Antibody variants against a SpoVG family regulatory protein

Our target was a SpoVG family regulatory protein from the Terrabacteria group, possibly a single domain of it: MQITNVRIILIKDDASVLKGIASVIFDDVFLVRDIRIIENEKGMFISMPSKKTAKGIIKNIAHPLNAETRKMMEIEIYKAYDLKKQDLANDNQEKTELN

The starting antibody Fv, numbered sequentially along each chain, was: VH: EVQLVESGGGLVQPGGSLRLSCAASGFNFRRFDMNWVRQAPGKGLEWVGEIRSKSDGGTTHYAESVKGRFTISRDDSKNSLYLQMNSLKTEDTAVYYCARLNVDKKVASDPQYRESPWGQGTTVTVSS VL: DIVMTQTPLSLSVTPGQPASISCKSSQSVIDIFGDEKLNWVLQKPGQSPQRLIYEASNRDSGVPDRFSGSGSGTDFTLKISRVEAEDVGVYYCMQTYSNPTFGQGTKLEIK

Structure prediction before any mutation:
């Protein structure tokens, strides 16, 4: 099982711990959306899609079943996140490209 | 405050040429794909073509009805979009709009990426 | 090209009554990330077109909540819960999954 595509939507609010929302496609056939990229004082982590139960408990609706899979997801998501941030920074700065 | 303003429309004979311009303001023009859409008198909307942002390759795509006759270009330093129309036919008579049609999901908290501005249009009449 | 088919092509509505417009695409307009690339555009008399709904169901800023979009894949609906005089114009569905194409338009009039 491999990640075959990642889309990152950035959050521009610097005061927010939510830095982005990721969508991941596995093996070109399975999409998982609403993976949140969180950065707080403890560092950066991903939060899997979840819903609140009637009792107010938050439960994941999609998540990796082992540490190896979670690590693979983190690697690919952080790579895509960093590239998206760099692309946006370059686009804002780049005004001298030829037509 | 986001604006698109078309210009360059007019009366031209069949076989003639005309160049339309679209001046953009109030948004970061270079980041966005731009489109031309036309509307013949009493008819519906018809997509003419697009030019993608430079970061997405700057490619152009055209409706079959105009391919080979029309050329879309952009000048990001002037926030301007252009439509060069050659070998004009009477069926090219329309109001021509420039517009942003696509939703850009790069930054969720920035409303400029979800805007879909249209210009007021410029009229092209192709007649003997 | 993806063909967009609207029904009805003309609609005459008493003020305060609901209206519903159907749009069918010749193929699915859902992209690889699950976004419905279906838009609703209104052209009021004498004005430029303006988008009302993007990605099938999201209202643009400033669009009243009496407008709602629904559907998925190939079948889409725009509903106006209570038509007002300012809603008069021609409504187009438009896909941006591929080279953009528009429906034929639905003219909404007040009876």
């Amino acid at each position: 099982m491999q990640i075959t595509n990642v889309r990152i939507i950035l959050i521009k609010d610097d005061a927010s711990v939510l830095k982005g929302i990721a969508s991941v496609i596995f093996d070109d056939v399975f999409l998982v959306r609403d993976i949140r990229i969180i950065e707080n004082e403890k560092g950066m982590f991903i939060s899997m899609p979840s819903k609140k139960t009637a009792k107010g408990i938050i439960k994941n609706i999609a998540h990796p079943l082992n540490a190896e899979t979670r690590k693979m997801m983190e690697i690919e998501i952080y790579k895509a996140y960093d590239l998206k941030k760099q692309d946006l920074a370059n686009d804002n700065q780049e005004k001298t490209e030829l037509n | 405050e986001v604006q698109l303003v078309e210009s360059g429309g007019g009366l031209v004979q069949p076989g003639g040429s005309l160049r339309l311009s679209c001046a953009a303001s109030g948004f970061n023009f270079r980041r966005f794909d731009m489109n031309w859409v036309r509307q013949a008198p009493g008819k519906g909307l018809e997509w003419v073509g697009e030019i993608r942002s430079k970061s997405d390759g700057g490619t152009t795509h055209y409706a079959e009805s105009v391919k080979g006759r029309f050329t879309i270009s952009r000048d990001d330093s002037k926030n301007s979009l252009y439509l060069q129309m050659n070998s004009l036919k009477t069926e090219d008579t329309a109001v021509y709009y420039c517009a942003r049609l696509n939703v850009d999901k790069k930054v969720a908290s920035d409303p400029q990426y979800r805007e879909s501005p249209w210009g007021q249009g410029t009229t092209v009449t192709v007649s003997s | 090209d993806i063909v967009m088919t609207q029904t009805p092509l003309s609609l005459s509505v008493t003020p305060g009554q609901p209206a519903s417009i159907s749009c069918k695409s010749s193929q699915s307009v859902i992209d690889i990330f699950g976004d419905e690339k279906l838009n609703w555009v209104l052209q009021k008399p004498g004005q430029s077109p303006q988008r009302l709904i993007y990605e099938a169901s999201n209202r643009d800023s400033g669009v009243p909540d009496r407008f709602s979009g629904s559907g998925s894949g190939t079948d889409f609906t725009l509903k106006i819960s209570r038509v007002e005089a300012e809603d008069v114009g021609v409504y187009y569905c438009m896909q941006t999954y591929s080279n953009p194409t528009f429906g034929q338009g639905t003219k909404l009039e007040i009876k």

All structures and changes in binding were computed predictions, and none was checked by measurement.

We began with heavy Lys106Glu, in CDR-H3, and predicted binding stayed about the same. The lysine had made a backbone-to-backbone hydrogen bond with target Leu10. Glutamate kept that bond and added a salt bridge to target Lys84, but the charge pair brought no clear benefit here, so the starting design stayed in place.

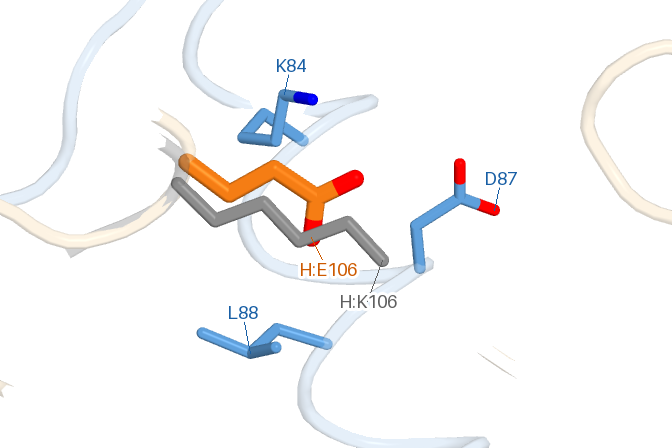
Heavy Lys106Glu near target Lys84, Asp87 and Leu88, with the old side chain gray, the new one orange and target residues blue. Here and below, any dashes link polar atoms that lie close in one sampled model; the discussion ignores those that don't recur across predictions.

Next came heavy Lys54His/Val107His, which came out behind in the prediction. Heavy Lys54, in CDR-H2, had no lasting contact with the target, whereas heavy Val107, in CDR-H3, rested against target Leu10, Lys12 and Leu88. The variant could not be placed reliably. A larger, polar ring may have suited those leucines poorly, though we could not separate the two mutations.

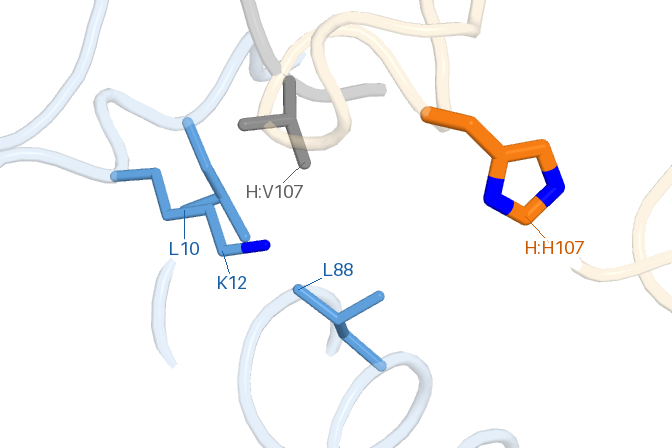
Heavy Val107His laid onto the earlier design's pose, with target Leu10, Lys12 and Leu88.

In CDR-L1, light Asp35Tyr was predicted to weaken binding greatly. The aspartate had formed salt bridges with target Arg7 and Arg33, and with tyrosine there was no trustworthy model of the complex. A small carboxylate suits a site between arginines, so exchanging it for a bulky, neutral ring probably removed an important attraction.

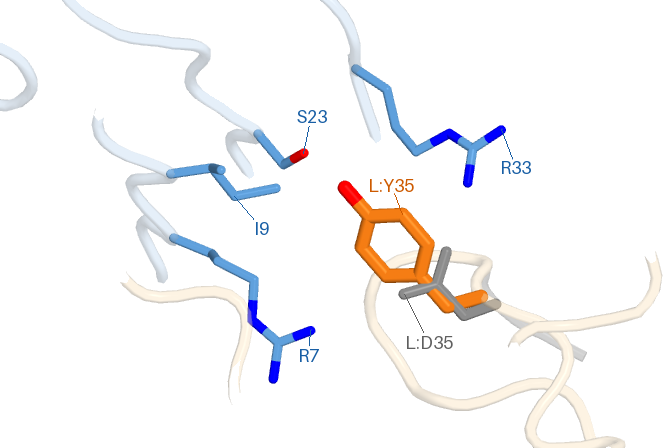
Light Asp35Tyr with target Arg7, Ile9, Ser23 and Arg33.

Back in CDR-H3, heavy Lys105Asn came out level with the starting design. The lysine had lain against target Arg7 and Ile9, bringing two positive charges close together. Asparagine retained only the contact with Ile9. Perhaps the relief from repulsion and the loss of packing cancelled out.

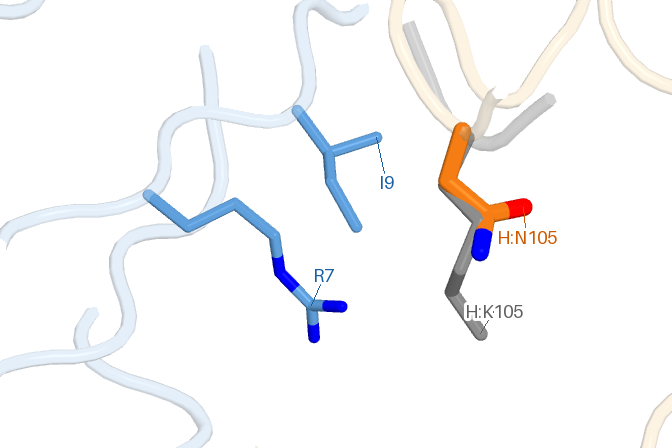
Heavy Lys105Asn beside target Arg7 and Ile9.

The CDR-L1 pair light Ile32Leu/Phe33Gln was computed to be strongly unfavorable. Light Ile32 had touched target Ile25, while the ring of light Phe33 spread across target Asn5, Val6, Arg7, Ser23 and Ile25. The variant's position on the target was uncertain. Losing a broad aromatic surface over these strands seemed a likely cause, although the leucine may have contributed.

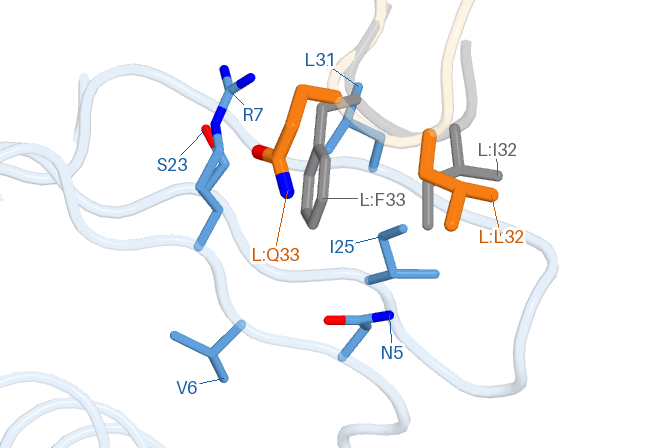
Light Ile32Leu/Phe33Gln laid onto the earlier design's pose, with target Asn5, Val6, Arg7, Ser23 and Ile25.

In the same loop, light Phe33Ile/Asp35Tyr came out far behind in the prediction. It replaced both the ring covering the target's strands and the charge facing target Arg7 and Arg33, and no dependable bound structure emerged. Since the tyrosine alone had already been very costly, this design told us little about the isoleucine.

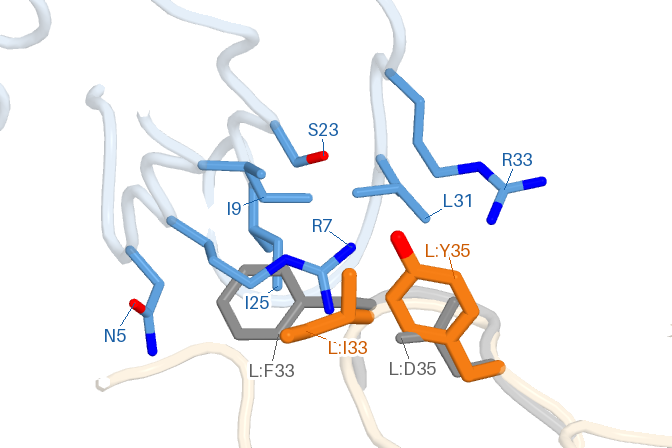
Light Phe33Ile/Asp35Tyr laid onto the earlier design's pose, with target Asn5, Arg7, Ile25 and Arg33.

With heavy Ser109Trp, in CDR-H3, computed binding was essentially unchanged. Serine had hydrogen-bonded to the backbone of target Lys12, whereas tryptophan lay across target Leu10, Ile11, Lys12 and Leu88. Heavy Lys106 gained contact with target Lys84, but target Lys12 lost its packing with heavy Val107 and its salt bridge with heavy Asp110. The ring apparently traded one set of interactions for another, and it was not kept.

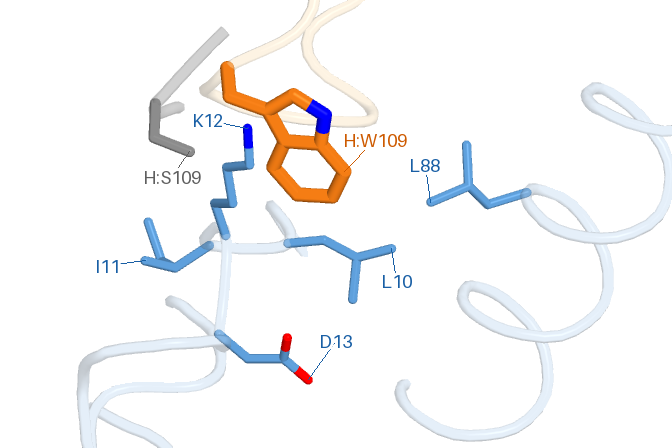
Heavy Ser109Trp with target Leu10, Ile11, Lys12, Asp13 and Leu88.

At the same position, heavy Ser109Gly was predicted to strengthen binding, and this became the best design so far. Glycine gave up the serine's hydrogen bond and only grazed target Lys12, which also lost its salt bridge to heavy Asp110. Meanwhile, light Phe33 gained a backbone hydrogen bond to target Arg33. The local contacts did not explain the gain, but glycine's backbone freedom may have let the loop settle more comfortably.

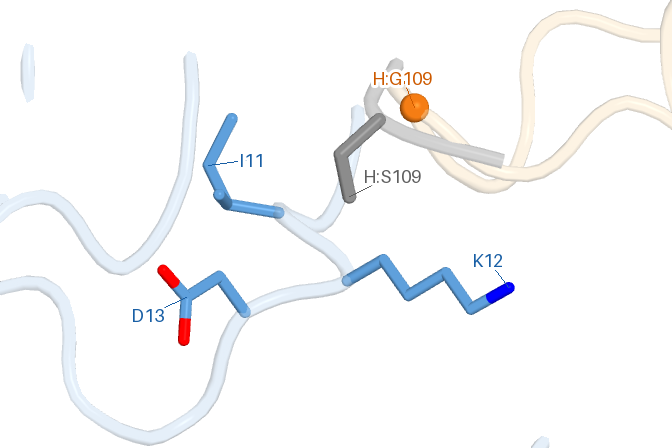
Heavy Ser109Gly near target Ile11, Lys12 and Asp13.

On that background, heavy Gly26Ser in CDR-H1 made no appreciable difference to the prediction and was left behind. Glycine had just brushed target Lys95, and serine made no consistent contact, as we might expect of a position at the fringe of the interface.

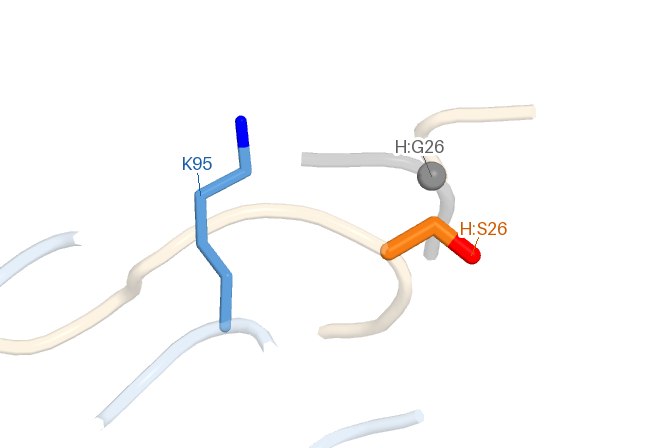
Heavy Gly26Ser near target Lys95.

Then came heavy Val107Ile, computed to be about neutral. Isoleucine met the same target residues as valine: Leu10, Lys12 and Leu88. Elsewhere, heavy Arg31 exchanged a salt bridge with target Asp87 for a hydrogen bond to target Asn92. Either branched, hydrophobic side chain seemed to fit, and valine stayed.

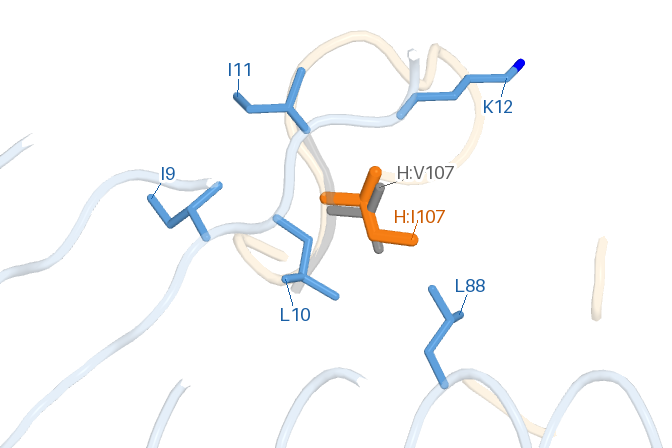
Heavy Val107Ile among target Ile9, Leu10, Ile11, Lys12 and Leu88.

Heavy Lys106Glu appeared again, now alongside heavy Gly109, and came out ahead in the prediction, joining the best design so far. As before, glutamate preserved the backbone bond to target Leu10 and added a salt bridge to target Lys84. It also sat near the like charge of target Asp87, while heavy Arg31 came close to target Lys84. Because this mutation had been neutral earlier, its value seemed to depend on the glycine, perhaps through the shape of the loop.

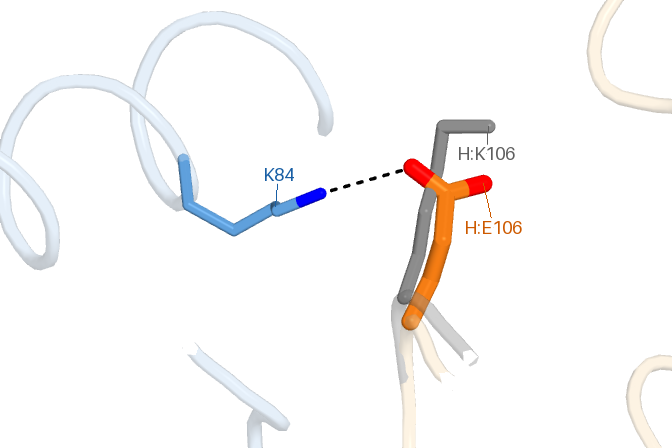
Heavy Lys106Glu beside target Lys84.

Heavy Gly109Lys was predicted to weaken binding sharply. Where glycine had scarcely reached target Lys12, lysine formed a salt bridge with target Asp13, and heavy Asp110 recovered its bridge to target Lys12. These added pairs could not account for the result. Lost flexibility, together with a positive charge near target Lys12, may have outweighed them.

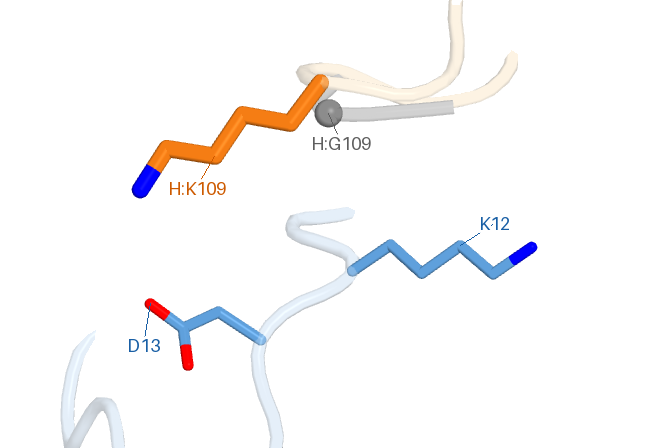
Heavy Gly109Lys with target Lys12 and Asp13.

For heavy Glu106Asp/Val107Thr, the computed effect was highly unfavorable. The glutamate had engaged target Lys84 and the backbone of target Leu10, and the valine had leaned on target Leu10 and Lys12. The new contacts could not be established with confidence. Aspartate has a shorter reach, and threonine puts a hydroxyl where a methyl was, so either mutation could have been responsible.

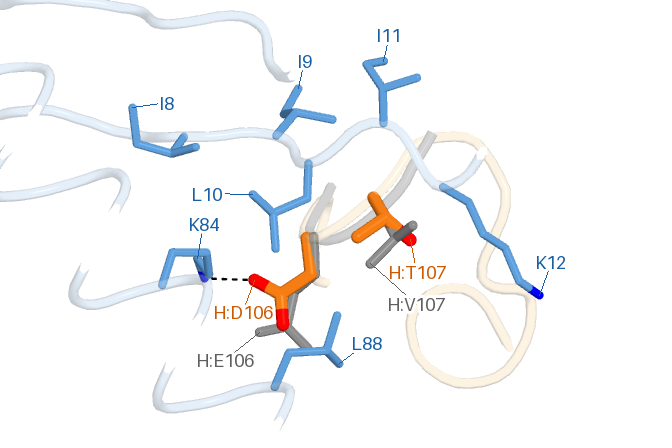
Heavy Glu106Asp/Val107Thr with target Leu10, Lys12, Lys84 and Leu88.

Over in CDR-H1, heavy Arg30Tyr fell far behind the best design so far in the prediction. Arginine had lain along target Asp91 and Glu94, forming salt bridges with both. Tyrosine touched only Asp91, hydrogen-bonding to its side chain and backbone. Heavy Asp110 regained its bridge to target Lys12 and some like charges moved apart, yet neither change compensated. This acidic stretch of helix appeared to prefer a positive partner.

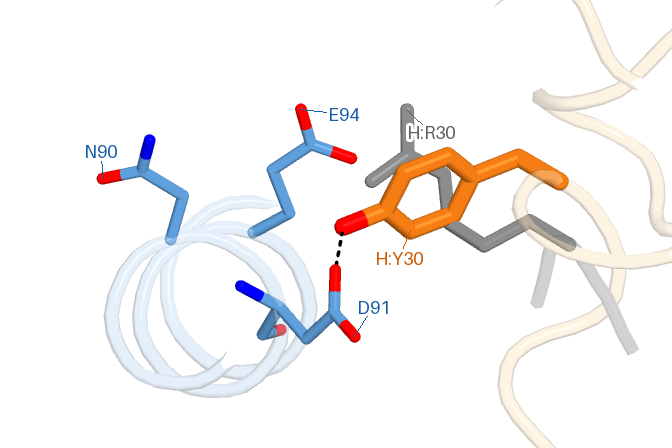
Heavy Arg30Tyr with target Asn90, Asp91 and Glu94.

In CDR-H2, heavy Ser55Lys was computed to be favorable and was carried forward. Serine and lysine each made only glancing contact with target Asp87, so direct contacts offered no explanation. A longer-range attraction between the lysine and the acidic helix was one possibility.

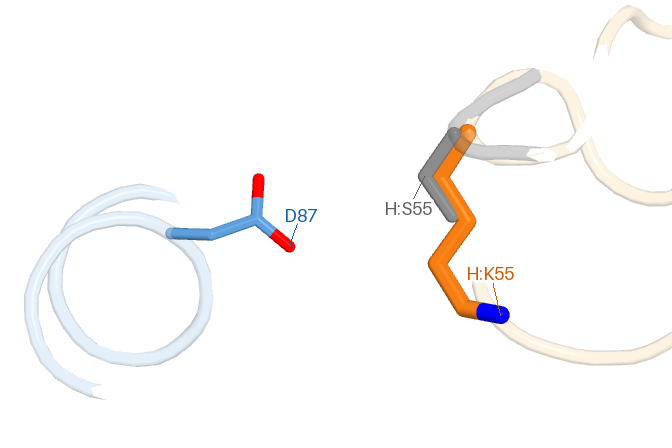
Heavy Ser55Lys near target Asp87.

Nearby, heavy Ser53Ala left predicted binding about where it was and was not retained. Neither side chain held any persistent contact with the target, which suggested that this hydroxyl mattered little to the interface.

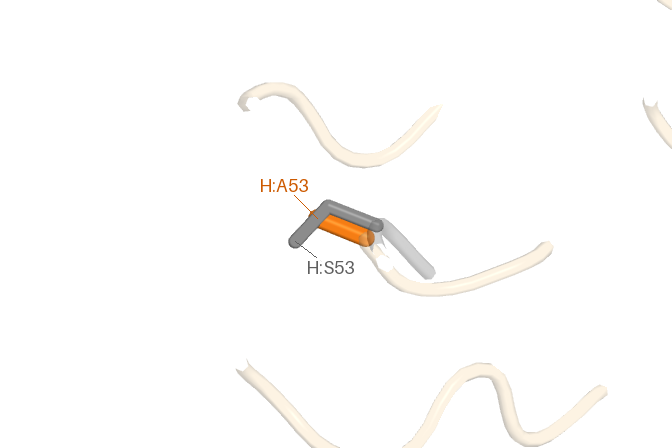
Heavy Ser53Ala, with no target residue close enough to be drawn.

Another design combined the chains, heavy Glu106Ile/light Asp35Gln, and was predicted to weaken binding a great deal. Isoleucine kept the backbone bond to target Leu10 but merely rested against target Lys84, and glutamine hardly touched target Arg7 and Arg33. Both positions had thus lost their salt bridges. Heavy Lys55 gained one with target Asp87, and heavy Val107 and Tyr113 met target Leu88, while heavy Arg30, Arg31 and Lys105 lost some packing. The missing negative charges were the likely cause, in unknown proportions.

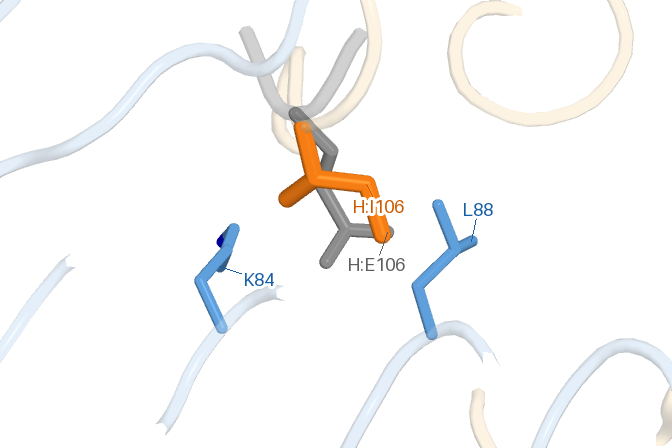
Heavy Glu106Ile with target Lys84 and Leu88.

Heavy Arg30Lys/Asp104Asn came out ahead in the prediction, and both mutations were kept. In the preceding best design, the arginine had touched target Asp91 but formed a salt bridge only with target Glu94, whereas lysine bridged to both. Heavy position 104, in CDR-H3, made no stable contact before or after, and heavy Val107 lost its packing against target Leu10. The lysine's pairing may have helped, but so might removing a negative charge from CDR-H3, and neither was tested alone.

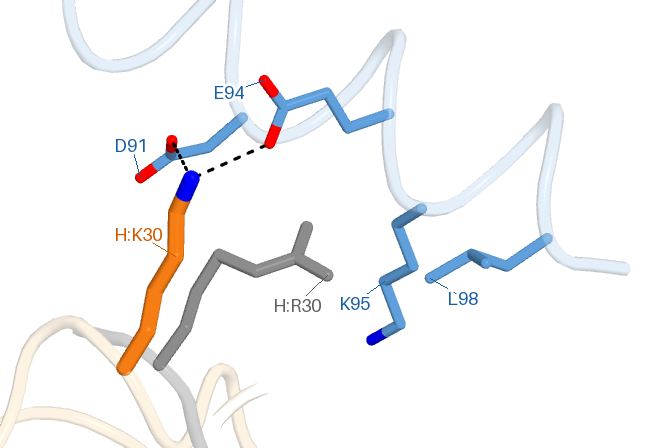
Heavy Arg30Lys with target Asp91, Glu94, Lys95 and Leu98.

That design was the best overall, far ahead of the start in the prediction. It carried heavy Arg30Lys/Ser55Lys/Asp104Asn/Lys106Glu/Ser109Gly and an unchanged light chain: VH: EVQLVESGGGLVQPGGSLRLSCAASGFNFKRFDMNWVRQAPGKGLEWVGEIRSKKDGGTTHYAESVKGRFTISRDDSKNSLYLQMNSLKTEDTAVYYCARLNVNKEVAGDPQYRESPWGQGTTVTVSS VL: DIVMTQTPLSLSVTPGQPASISCKSSQSVIDIFGDEKLNWVLQKPGQSPQRLIYEASNRDSGVPDRFSGSGSGTDFTLKISRVEAEDVGVYYCMQTYSNPTFGQGTKLEIK

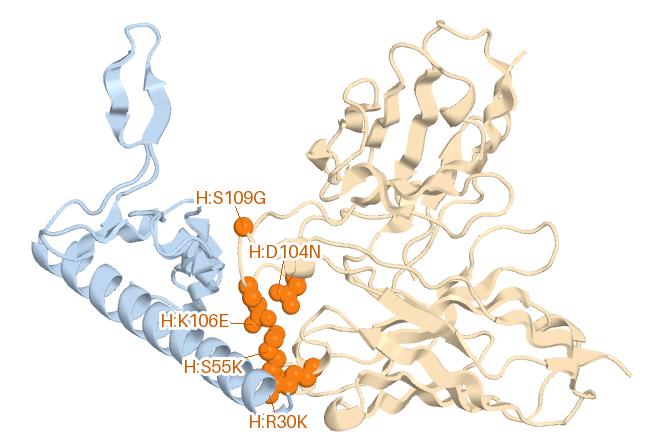
The whole final complex, with the target pale blue, the antibody pale orange and side chains that differ from the start as orange spheres.

So what did this target want from a binder? Over its strands, the predictions favored hydrophobic and aromatic cover from light Ile32 and Phe33, with a carboxylate at light 35 facing target Arg7 and Arg33. Along the acidic helix bearing target Asp87, Asp91 and Glu94, they favored positive side chains at heavy 30 and 55, alongside heavy Arg31, which was never varied.

In CDR-H3, the modelled interface relied on backbone hydrogen bonds from heavy 106 and 108 to target Leu10. Around them, the predictions favored valine or isoleucine at heavy 107, glycine at heavy 109 and, once that glycine was present, glutamate at heavy 106 reaching target Lys84. Heavy 26, 53 and 105 tolerated the mutations tried.

The predictions argued against removing the charge at light 35 or heavy 30, and against lysine at heavy 109. Less certainly, because the evidence came from paired mutations, they also disfavored polar residues at heavy 107 and loss of the ring at light 33. An extra salt bridge or a larger contact surface was not enough by itself, and each mutation had to be judged within its loop.